# Reviewing a minibinder for Pseudomonas acyl carrier protein

## The two chains

The target is acyl carrier protein from Pseudomonas, possibly one domain of it: MPARNSIDSSSKESMRAAIEIKVREVVSEVSGEDVRKVRLDSSLVSLDCEDNVEEIADAIQDEFDLDQIDDDVVEGWRTVGDICRYVLKYP

The binder is an 80-residue minibinder, and the starting template is: SFLKGFARVAIEIVQRVIYAYKNGGEIPSVETAQLKINLVQELIKRLQAKPSLDKEEKRQLAQLQSTLKDLKIIKEAAEN

Here is the predicted structure of the unmutated complex.
Amino acid sequence: MPARNSIDSSSKESMRAAIEIKVREVVSEVSGEDVRKVRLDSSLVSLDCEDNVEEIADAIQDEFDLDQIDDDVVEGWRTVGDICRYVLKYP
Amino acid sequence: SFLKGFARVAIEIVQRVIYAYKNGGEIPSVETAQLKINLVQELIKRLQAKPSLDKEEKRQLAQLQSTLKDLKIIKEAAEN
Repeated sequence: MPARNSIDSSSKESMRAAIEIKVREVVSEVSGEDVRKVRLDSSLVSLDCEDNVEEIADAIQDEFDLDQIDDDVVEGWRTVGDICRYVLKYP
Repeated sequence: SFLKGFARVAIEIVQRVIYAYKNGGEIPSVETAQLKINLVQELIKRLQAKPSLDKEEKRQLAQLQSTLKDLKIIKEAAEN
């Protein structure tokens, strides 16, 4: 079986999994939904989080020790996966 | 810094798995345990590559090294 895209993918995969877990937990806390129901393809609107996206952004900044996320980036988030892809730019 | 923040997140997540195992909770699959080992090993490598570590980073490194030992025990348990 060919290596998926090279050797560095296993390091990124392990970091991605941890990022996804924490992002899902943040969204779960803000939305009030059980984290088991918060998936990467979950819409922030369907989780009733659209009005709380700034709270999510603040929590993500605190959890991952990130610089302030530009408002236009935050306003563009539609799914939980969008948030994960943003954080994945850092590793 | 992202490394410091991410190390904090990673330690938290992995310590929950270890706590659950030690308290009779679910044993993760071998594959899941290996993924967590890979994560911890990468963070140890990145911290050790820094020219100097502050007090929190030294604490994180020690925690990650201890966590790695526990994860290896859990992976062996999952294999059996």

Every structure here is a computed model, and every reported effect on binding comes from a calculated interface score, not from an experiment.

## The site

The binder lays its first two helices against the target. The target's surface here is mixed. M15, A18, I19, I21, F64, L66, V87, Y90 and P91 offer nonpolar area, while E13, E25, D62, E63 and D65 bring negative charge. K22 is a positive charge in their midst.

In the starting model, binder helix 1 supplies F2, F6, V9 and I13 to the nonpolar area. Its charged residues pair off: R8 hydrogen-bonds to the backbone of target D62 and E63, E12 forms a salt bridge with K22, and R16 forms one with E25. The backbone of binder S1 hydrogen-bonds to D65. From helix 2, L35, L39, E42 and R46 reach the target stretch from S11 to A18.

## The start of the chain and helix 1

Round 1 combines S1F and F2V, at the binder's first two positions. The modelled interaction stays about as strong as before, so the template is unchanged. S1 loses its backbone hydrogen bond to target D65, and F1 rests on P91 instead. F2 had covered F64, L66, Y90 and P91, but V2 reaches only Y90. Binder F6 picks up V87, Y90 and P91 while letting go of A18. The likely reading is that these new nonpolar contacts offset the lost ones.

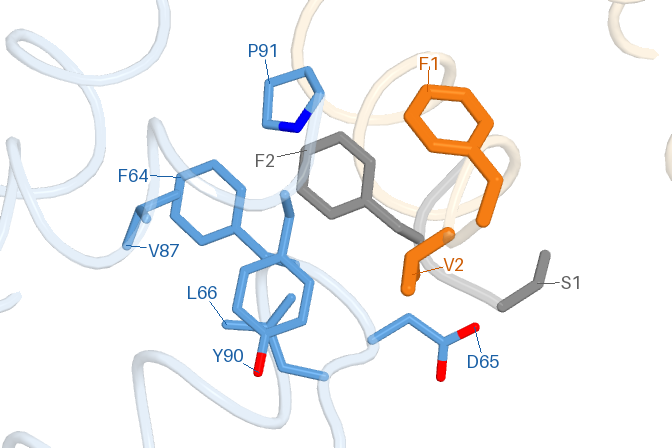
Close-up of S1F and F2V near target residues F64, D65, L66, V87, Y90 and P91, with the old side chains in gray, the new ones in orange and the target's residues in blue. Dashes in these pictures mark polar contacts in a single prediction; the text follows the consensus of the predictions, so the two can differ.

Round 2 brings R8A on helix 1 together with L35R and R46Q on helix 2. The modelled interaction becomes far weaker, and the template stands. The prediction no longer settles on a trustworthy placement, so the new contacts can't be read. In the template, R8 bonds to the backbone of target D62 and E63, L35 lies against E13, and R46 covers M15. Alanine can't replace the hydrogen bond of R8, which may be part of the loss, but the three mutations are not separated.

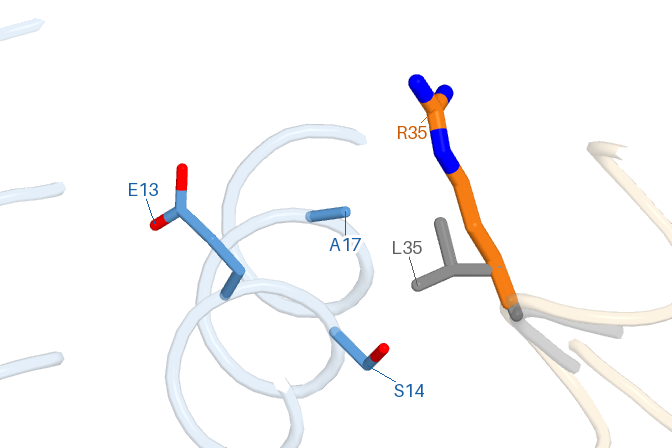
Close-up of L35R beside target residues E13, S14 and A17.

Round 3 pairs V9I with E12K, one helical turn apart on helix 1. Again the modelled interaction is far weaker, and neither mutation is kept. V9 sits on target K22 and F64, and E12 forms a salt bridge with K22, although it also lies near the like charges of E25 and E63. The mutant has no dependable pose. Lysine at 12 probably hurts because it sets a positive charge against K22.

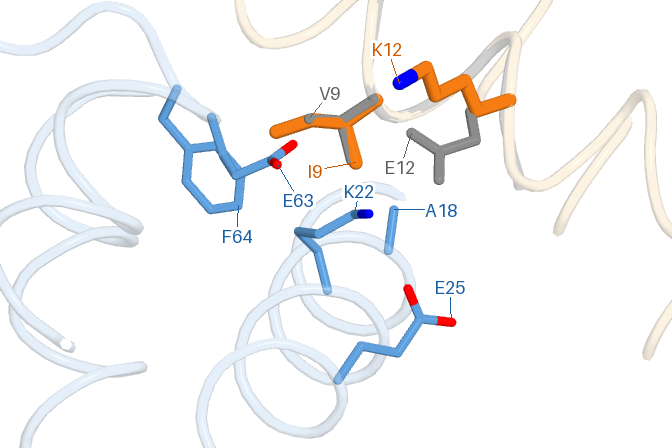
Close-up of V9I and E12K near target residues A18, K22, E25, E63 and F64, with the variant laid onto the earlier pose.

Round 4 joins S1G to V9I. This time the modelled interaction gets stronger, and both mutations enter the template. G1 keeps the backbone hydrogen bond to target D65, which needs no side chain. I9 still covers K22 and F64 and now also touches E63. The slightly larger nonpolar side chain probably helps there, though S1G could contribute. With V9I accepted here, suspicion for round 3 falls mainly on E12K.

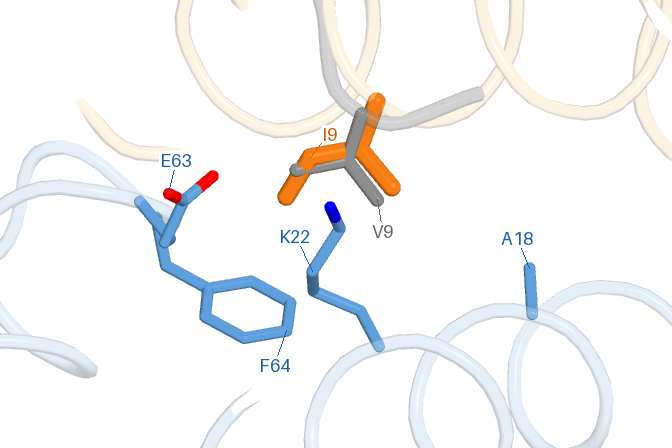
Close-up of V9I beside target residues A18, K22, E63 and F64.

Round 5 adds G5A on helix 1 and K45N on helix 2. The modelled interaction gains strength once more, and the template takes up both. G5 only grazed target E63, F64 and D65, whereas A5 makes proper contact with F64. K45 had a marginal contact with D8, and N45 has no lasting one. Binder F6 gives up F64, and E12 no longer sits close to the like charge of E25. The added methyl group against F64 is a plausible source of the gain, but K45N is not ruled out as a contributor.

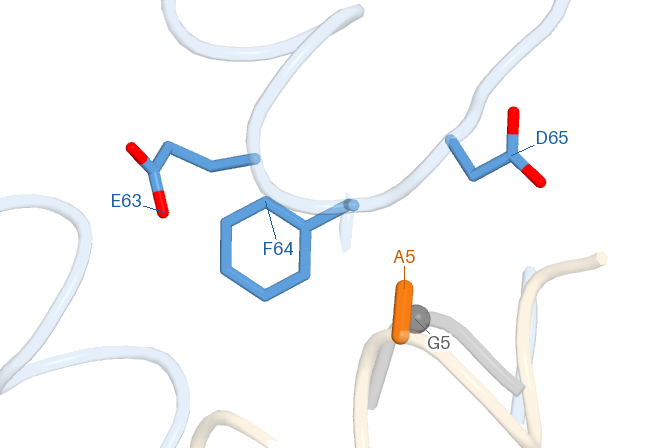
Close-up of G5A beside target residues E63, F64 and D65.

## Helix 2 and the charged middle of helix 1

Round 6 changes two helix 2 positions, with E42Y and R46S. The modelled interaction weakens greatly, so the template is retained. Y42 holds on to target S11 and M15, just as E42 did, but S46 loses the contact R46 made with M15. L35 and N38 gain hydrogen bonds to S14 and S10, while L35 loses its side-chain contacts with E13 and S14, and F2 loses Y90. Serine is probably too short to cover M15 as arginine does, though E42Y may also do harm.

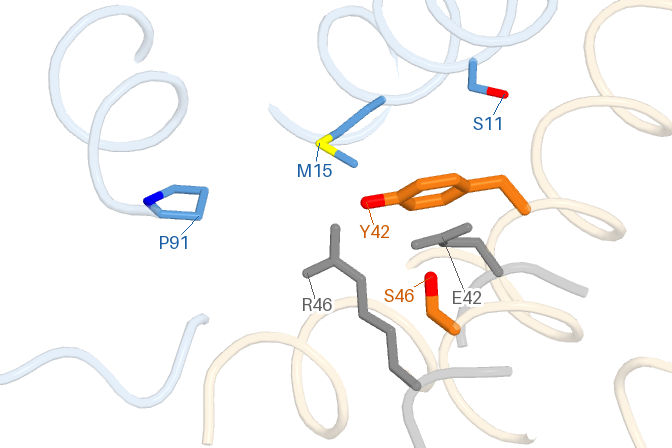
Close-up of E42Y and R46S near target residues S11, M15 and P91.

Round 7 sets R8P beside I9F on helix 1. The result is a much weaker modelled interaction, and the template does not move. In it, R8 forms a salt bridge with target E63 as well as a hydrogen bond to that residue's backbone, and I9 covers K22 and F64. No reliable pose emerges for the mutant. Proline carries no charge to answer E63, and it tends to disrupt helices, so R8P is a likely contributor. The effect of I9F stays hidden behind it.

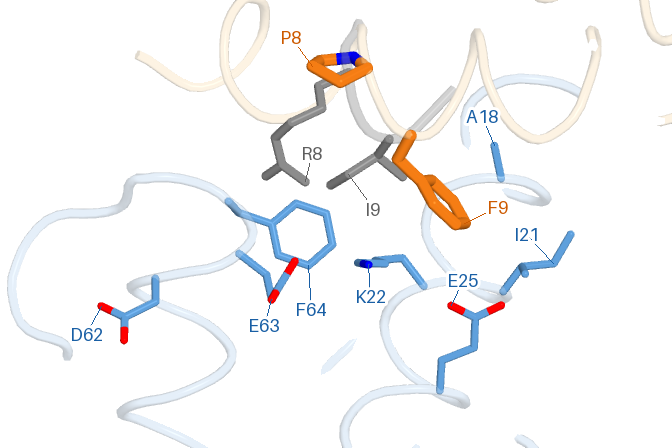
Close-up of R8P and I9F near target residues A18, I21, K22, E25, D62, E63 and F64.

Round 8 introduces E12R on helix 1 and E42S on helix 2. Predicted binding falls off sharply, and both are dropped. E12 holds target K22 by a salt bridge, and E42 lies on S11 and M15. The model finds no placement worth trusting. Arginine at 12 would turn attraction to K22 into repulsion, much as lysine would, while the share due to E42S is unknown.

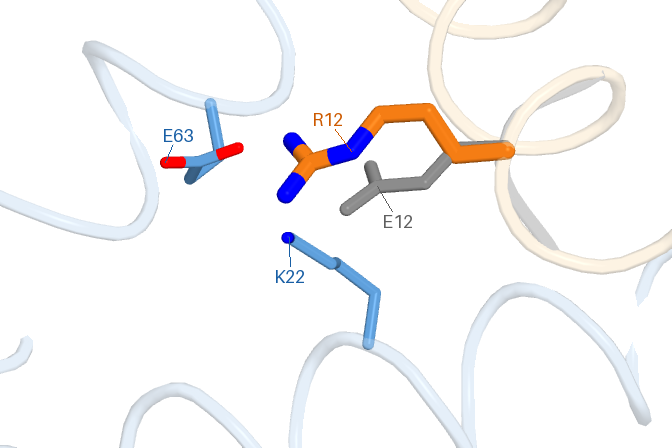
Close-up of E12R beside target residues K22 and E63, with the variant laid onto the earlier pose.

## The aromatic contact and the helix 2 leucines

Round 9 makes F2Y and I9L, both on helix 1. The modelled interaction is far weaker, leaving the template as it was. F2 sits among target F64, L66, Y90 and P91, and I9 against K22 and F64. Neither replacement can be followed, as the predicted pose is unreliable. Tyrosine's added hydroxyl may be poorly suited to the mostly nonpolar surroundings of position 2, but I9L could be equally responsible.

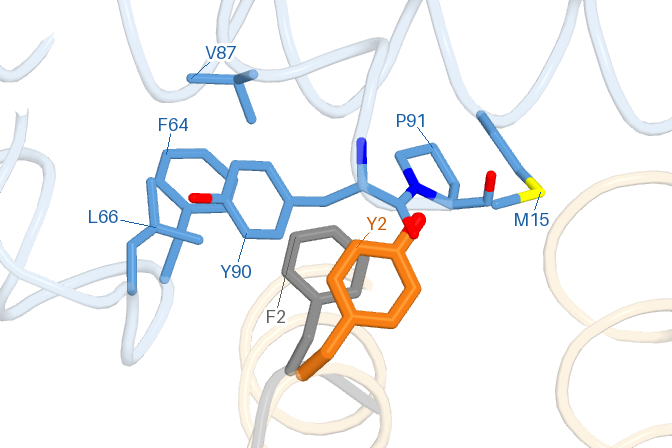
Close-up of F2Y near target residues M15, F64, L66, V87, Y90 and P91, with the variant laid onto the earlier pose.

Round 10 puts L39I and R46L into helix 2. Here too the modelled interaction drops a long way, and the template is kept. L39 touches target S14 and M15 with its side chain and hydrogen-bonds to S14 through its backbone, while R46 covers M15. The mutant's pose is too uncertain to show what replaces these contacts. Both new side chains are nonpolar, so lost greasiness is not the explanation, and the contacts offer no better one.

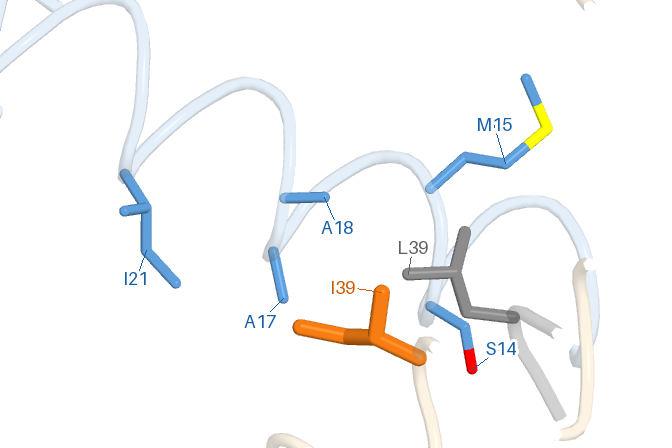
Close-up of L39I near target residues S14, M15, A17, A18 and I21.

Round 11 carries E12S, R16H and E42Q. The modelled interaction is far weaker, and none of the three is adopted. E12 and R16 form salt bridges with target K22 and E25, and E42 lies on S11 and M15. Once more there is no pose to rely on. Serine has no charge for K22, and histidine is at best a weaker positive partner for E25, so lost charge pairing is a reasonable suspicion, with no way to divide it among the three.

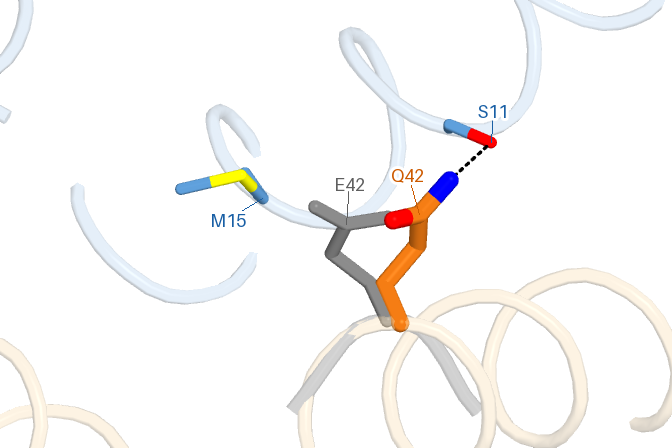
Close-up of E42Q beside target residues S11 and M15.

Round 12 tries L35I with R46K on helix 2. The modelled interaction again becomes far weaker, and the template holds. Yet the pose is readable and the changes look modest. I35 keeps target S14 and gains a backbone hydrogen bond to it, but loses E13. K46 retains both its positive charge and its contact with M15. L39 loses its backbone hydrogen bond to S14. These shifts seem too small to account for so large a drop.

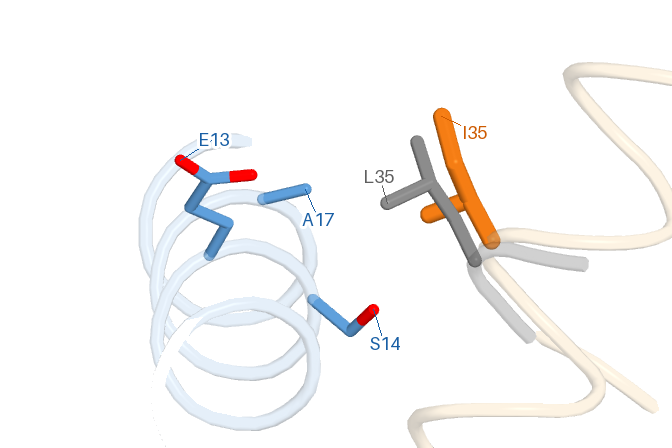
Close-up of L35I beside target residues E13, S14 and A17.

## Both ends of the contact, and beyond it

Round 13 groups G1S, R46M and S52E. Predicted binding is much weaker, so the template remains. S1 preserves the backbone hydrogen bond to target D65, and position 52, in a loop, touches nothing before or after. M46 loses the contact with M15, while F2 lets go of Y90 and L35 of E13 and S14. The lost contact at 46 makes R46M the leading suspect, though S52E can't be excluded.

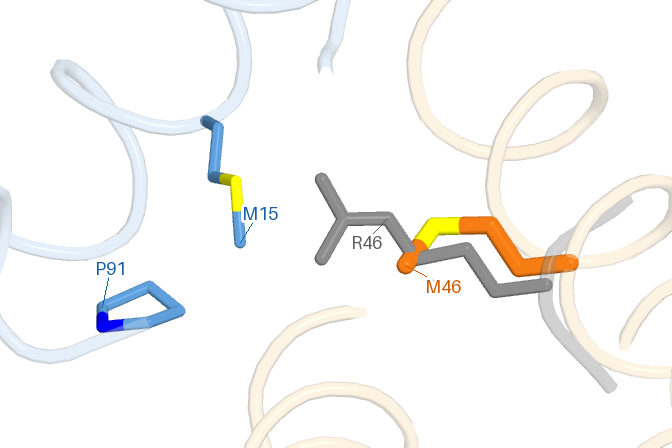
Close-up of R46M beside target residues M15 and P91.

Round 14 places F2Y, A5S and R16S along helix 1. The modelled interaction weakens heavily, and all three are left out. F2 and A5 both touch target F64, and R16 pairs with E25. The predicted complex has no settled arrangement. Serine at 16 can't form a salt bridge, and the other two mutations add polar groups near a nonpolar ring, so any of them may contribute.

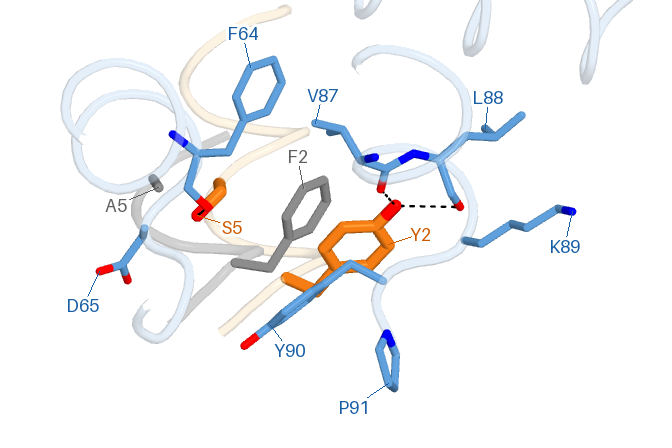
Close-up of F2Y and A5S near target residues F64, D65, V87, L88, K89, Y90 and P91.

Round 15 matches F2L on helix 1 with E42R on helix 2. A far weaker modelled interaction follows, and the template carries on unaltered. F2 spans target F64, L66, Y90 and P91, while E42 rests on S11 and M15. The mutant gives no trustworthy contacts. Leucine is nonpolar but lacks the aromatic ring, and E42R reverses a charge, so the cause stays open.

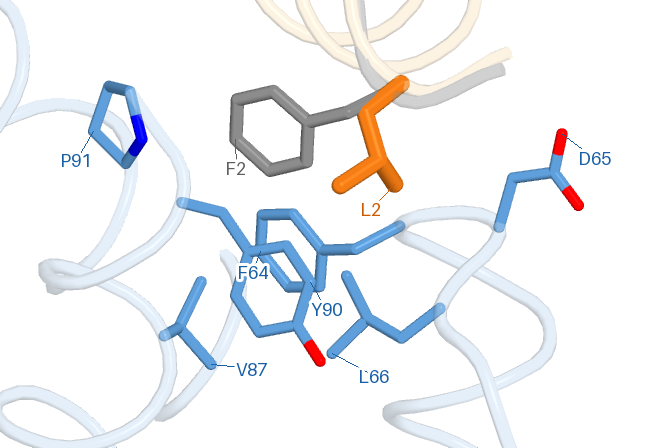
Close-up of F2L near target residues F64, D65, L66, V87, Y90 and P91, with the variant laid onto the earlier pose.

Round 16 combines G1S with K75L and E76R, the latter two on helix 3. The modelled interaction gets stronger, and all three join the template. S1 keeps the backbone hydrogen bond to target D65, as glycine did. Positions 75 and 76 have no steady target contact before or after, so the interface doesn't explain the gain.

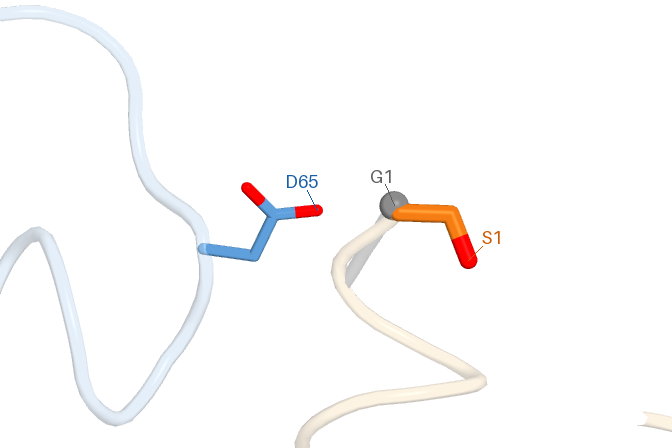
Close-up of G1S beside target residue D65.

Round 17 applies R8V and E12L on helix 1 and N38S on helix 2. The modelled interaction becomes far weaker, and the template is not altered. R8 pairs with target E63, E12 with K22, and N38 only skims S10 and S14. The pose can't be trusted. Valine and leucine carry no charge, so both salt bridges would be lost, which probably matters more than the slight contact at 38.

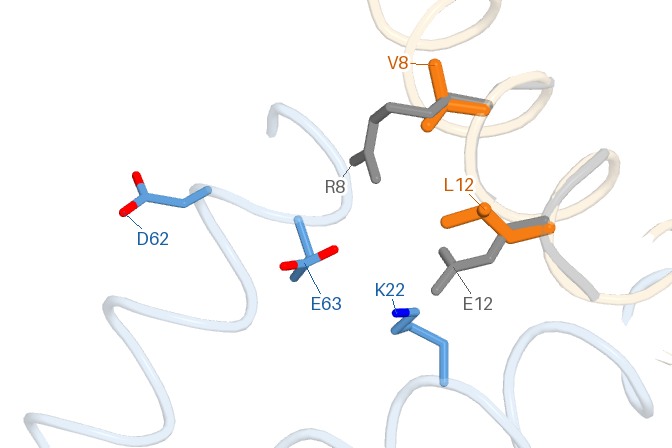
Close-up of R8V and E12L near target residues K22, D62 and E63, with the variant laid onto the earlier pose.

## The resulting design

The template after round 16 is the overall best, with a far stronger modelled interaction than the starting design. It differs by V9I, G5A, K45N, K75L and E76R, and position 1 is serine again: SFLKAFARIAIEIVQRVIYAYKNGGEIPSVETAQLKINLVQELINRLQAKPSLDKEEKRQLAQLQSTLKDLKIILRAAEN

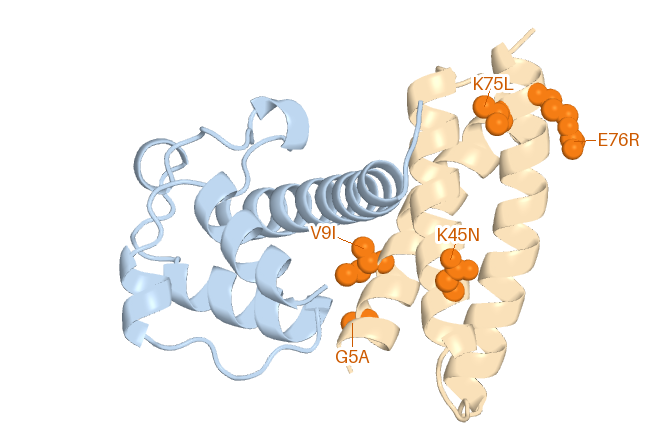
The whole final complex, with the target in pale blue, the binder in pale orange and the side chains that differ from the start as orange spheres.

## What this target wants from a binder

The predictions favor a helix 1 that alternates nonpolar cover with matched charge. Position 2 suits phenylalanine against F64, L66, Y90 and P91. Valine there, alongside S1F, costs nothing overall, while tyrosine and leucine appear only in much weaker combinations. Position 5 favors a small nonpolar side chain, and position 9 favors isoleucine. Position 1 needs little more than its backbone, since serine and glycine both keep the bond to D65.

Charge is best kept where it has a partner: positive at 8 for E63, negative at 12 for K22, positive at 16 for E25. Every replacement at these positions coincides with a large predicted loss. The case is clearest for E12K, because its companion V9I is accepted elsewhere.

On helix 2, the predictions favor keeping L35, L39, E42 and R46 around S11, S14 and M15. All five replacements at 46 come with large losses, even lysine, which keeps the charge and the contact. Each arrives with other mutations, however, so this is a strong caution rather than proof. The gain that came with the helix 3 mutations is a reminder that contacts alone don't explain every prediction.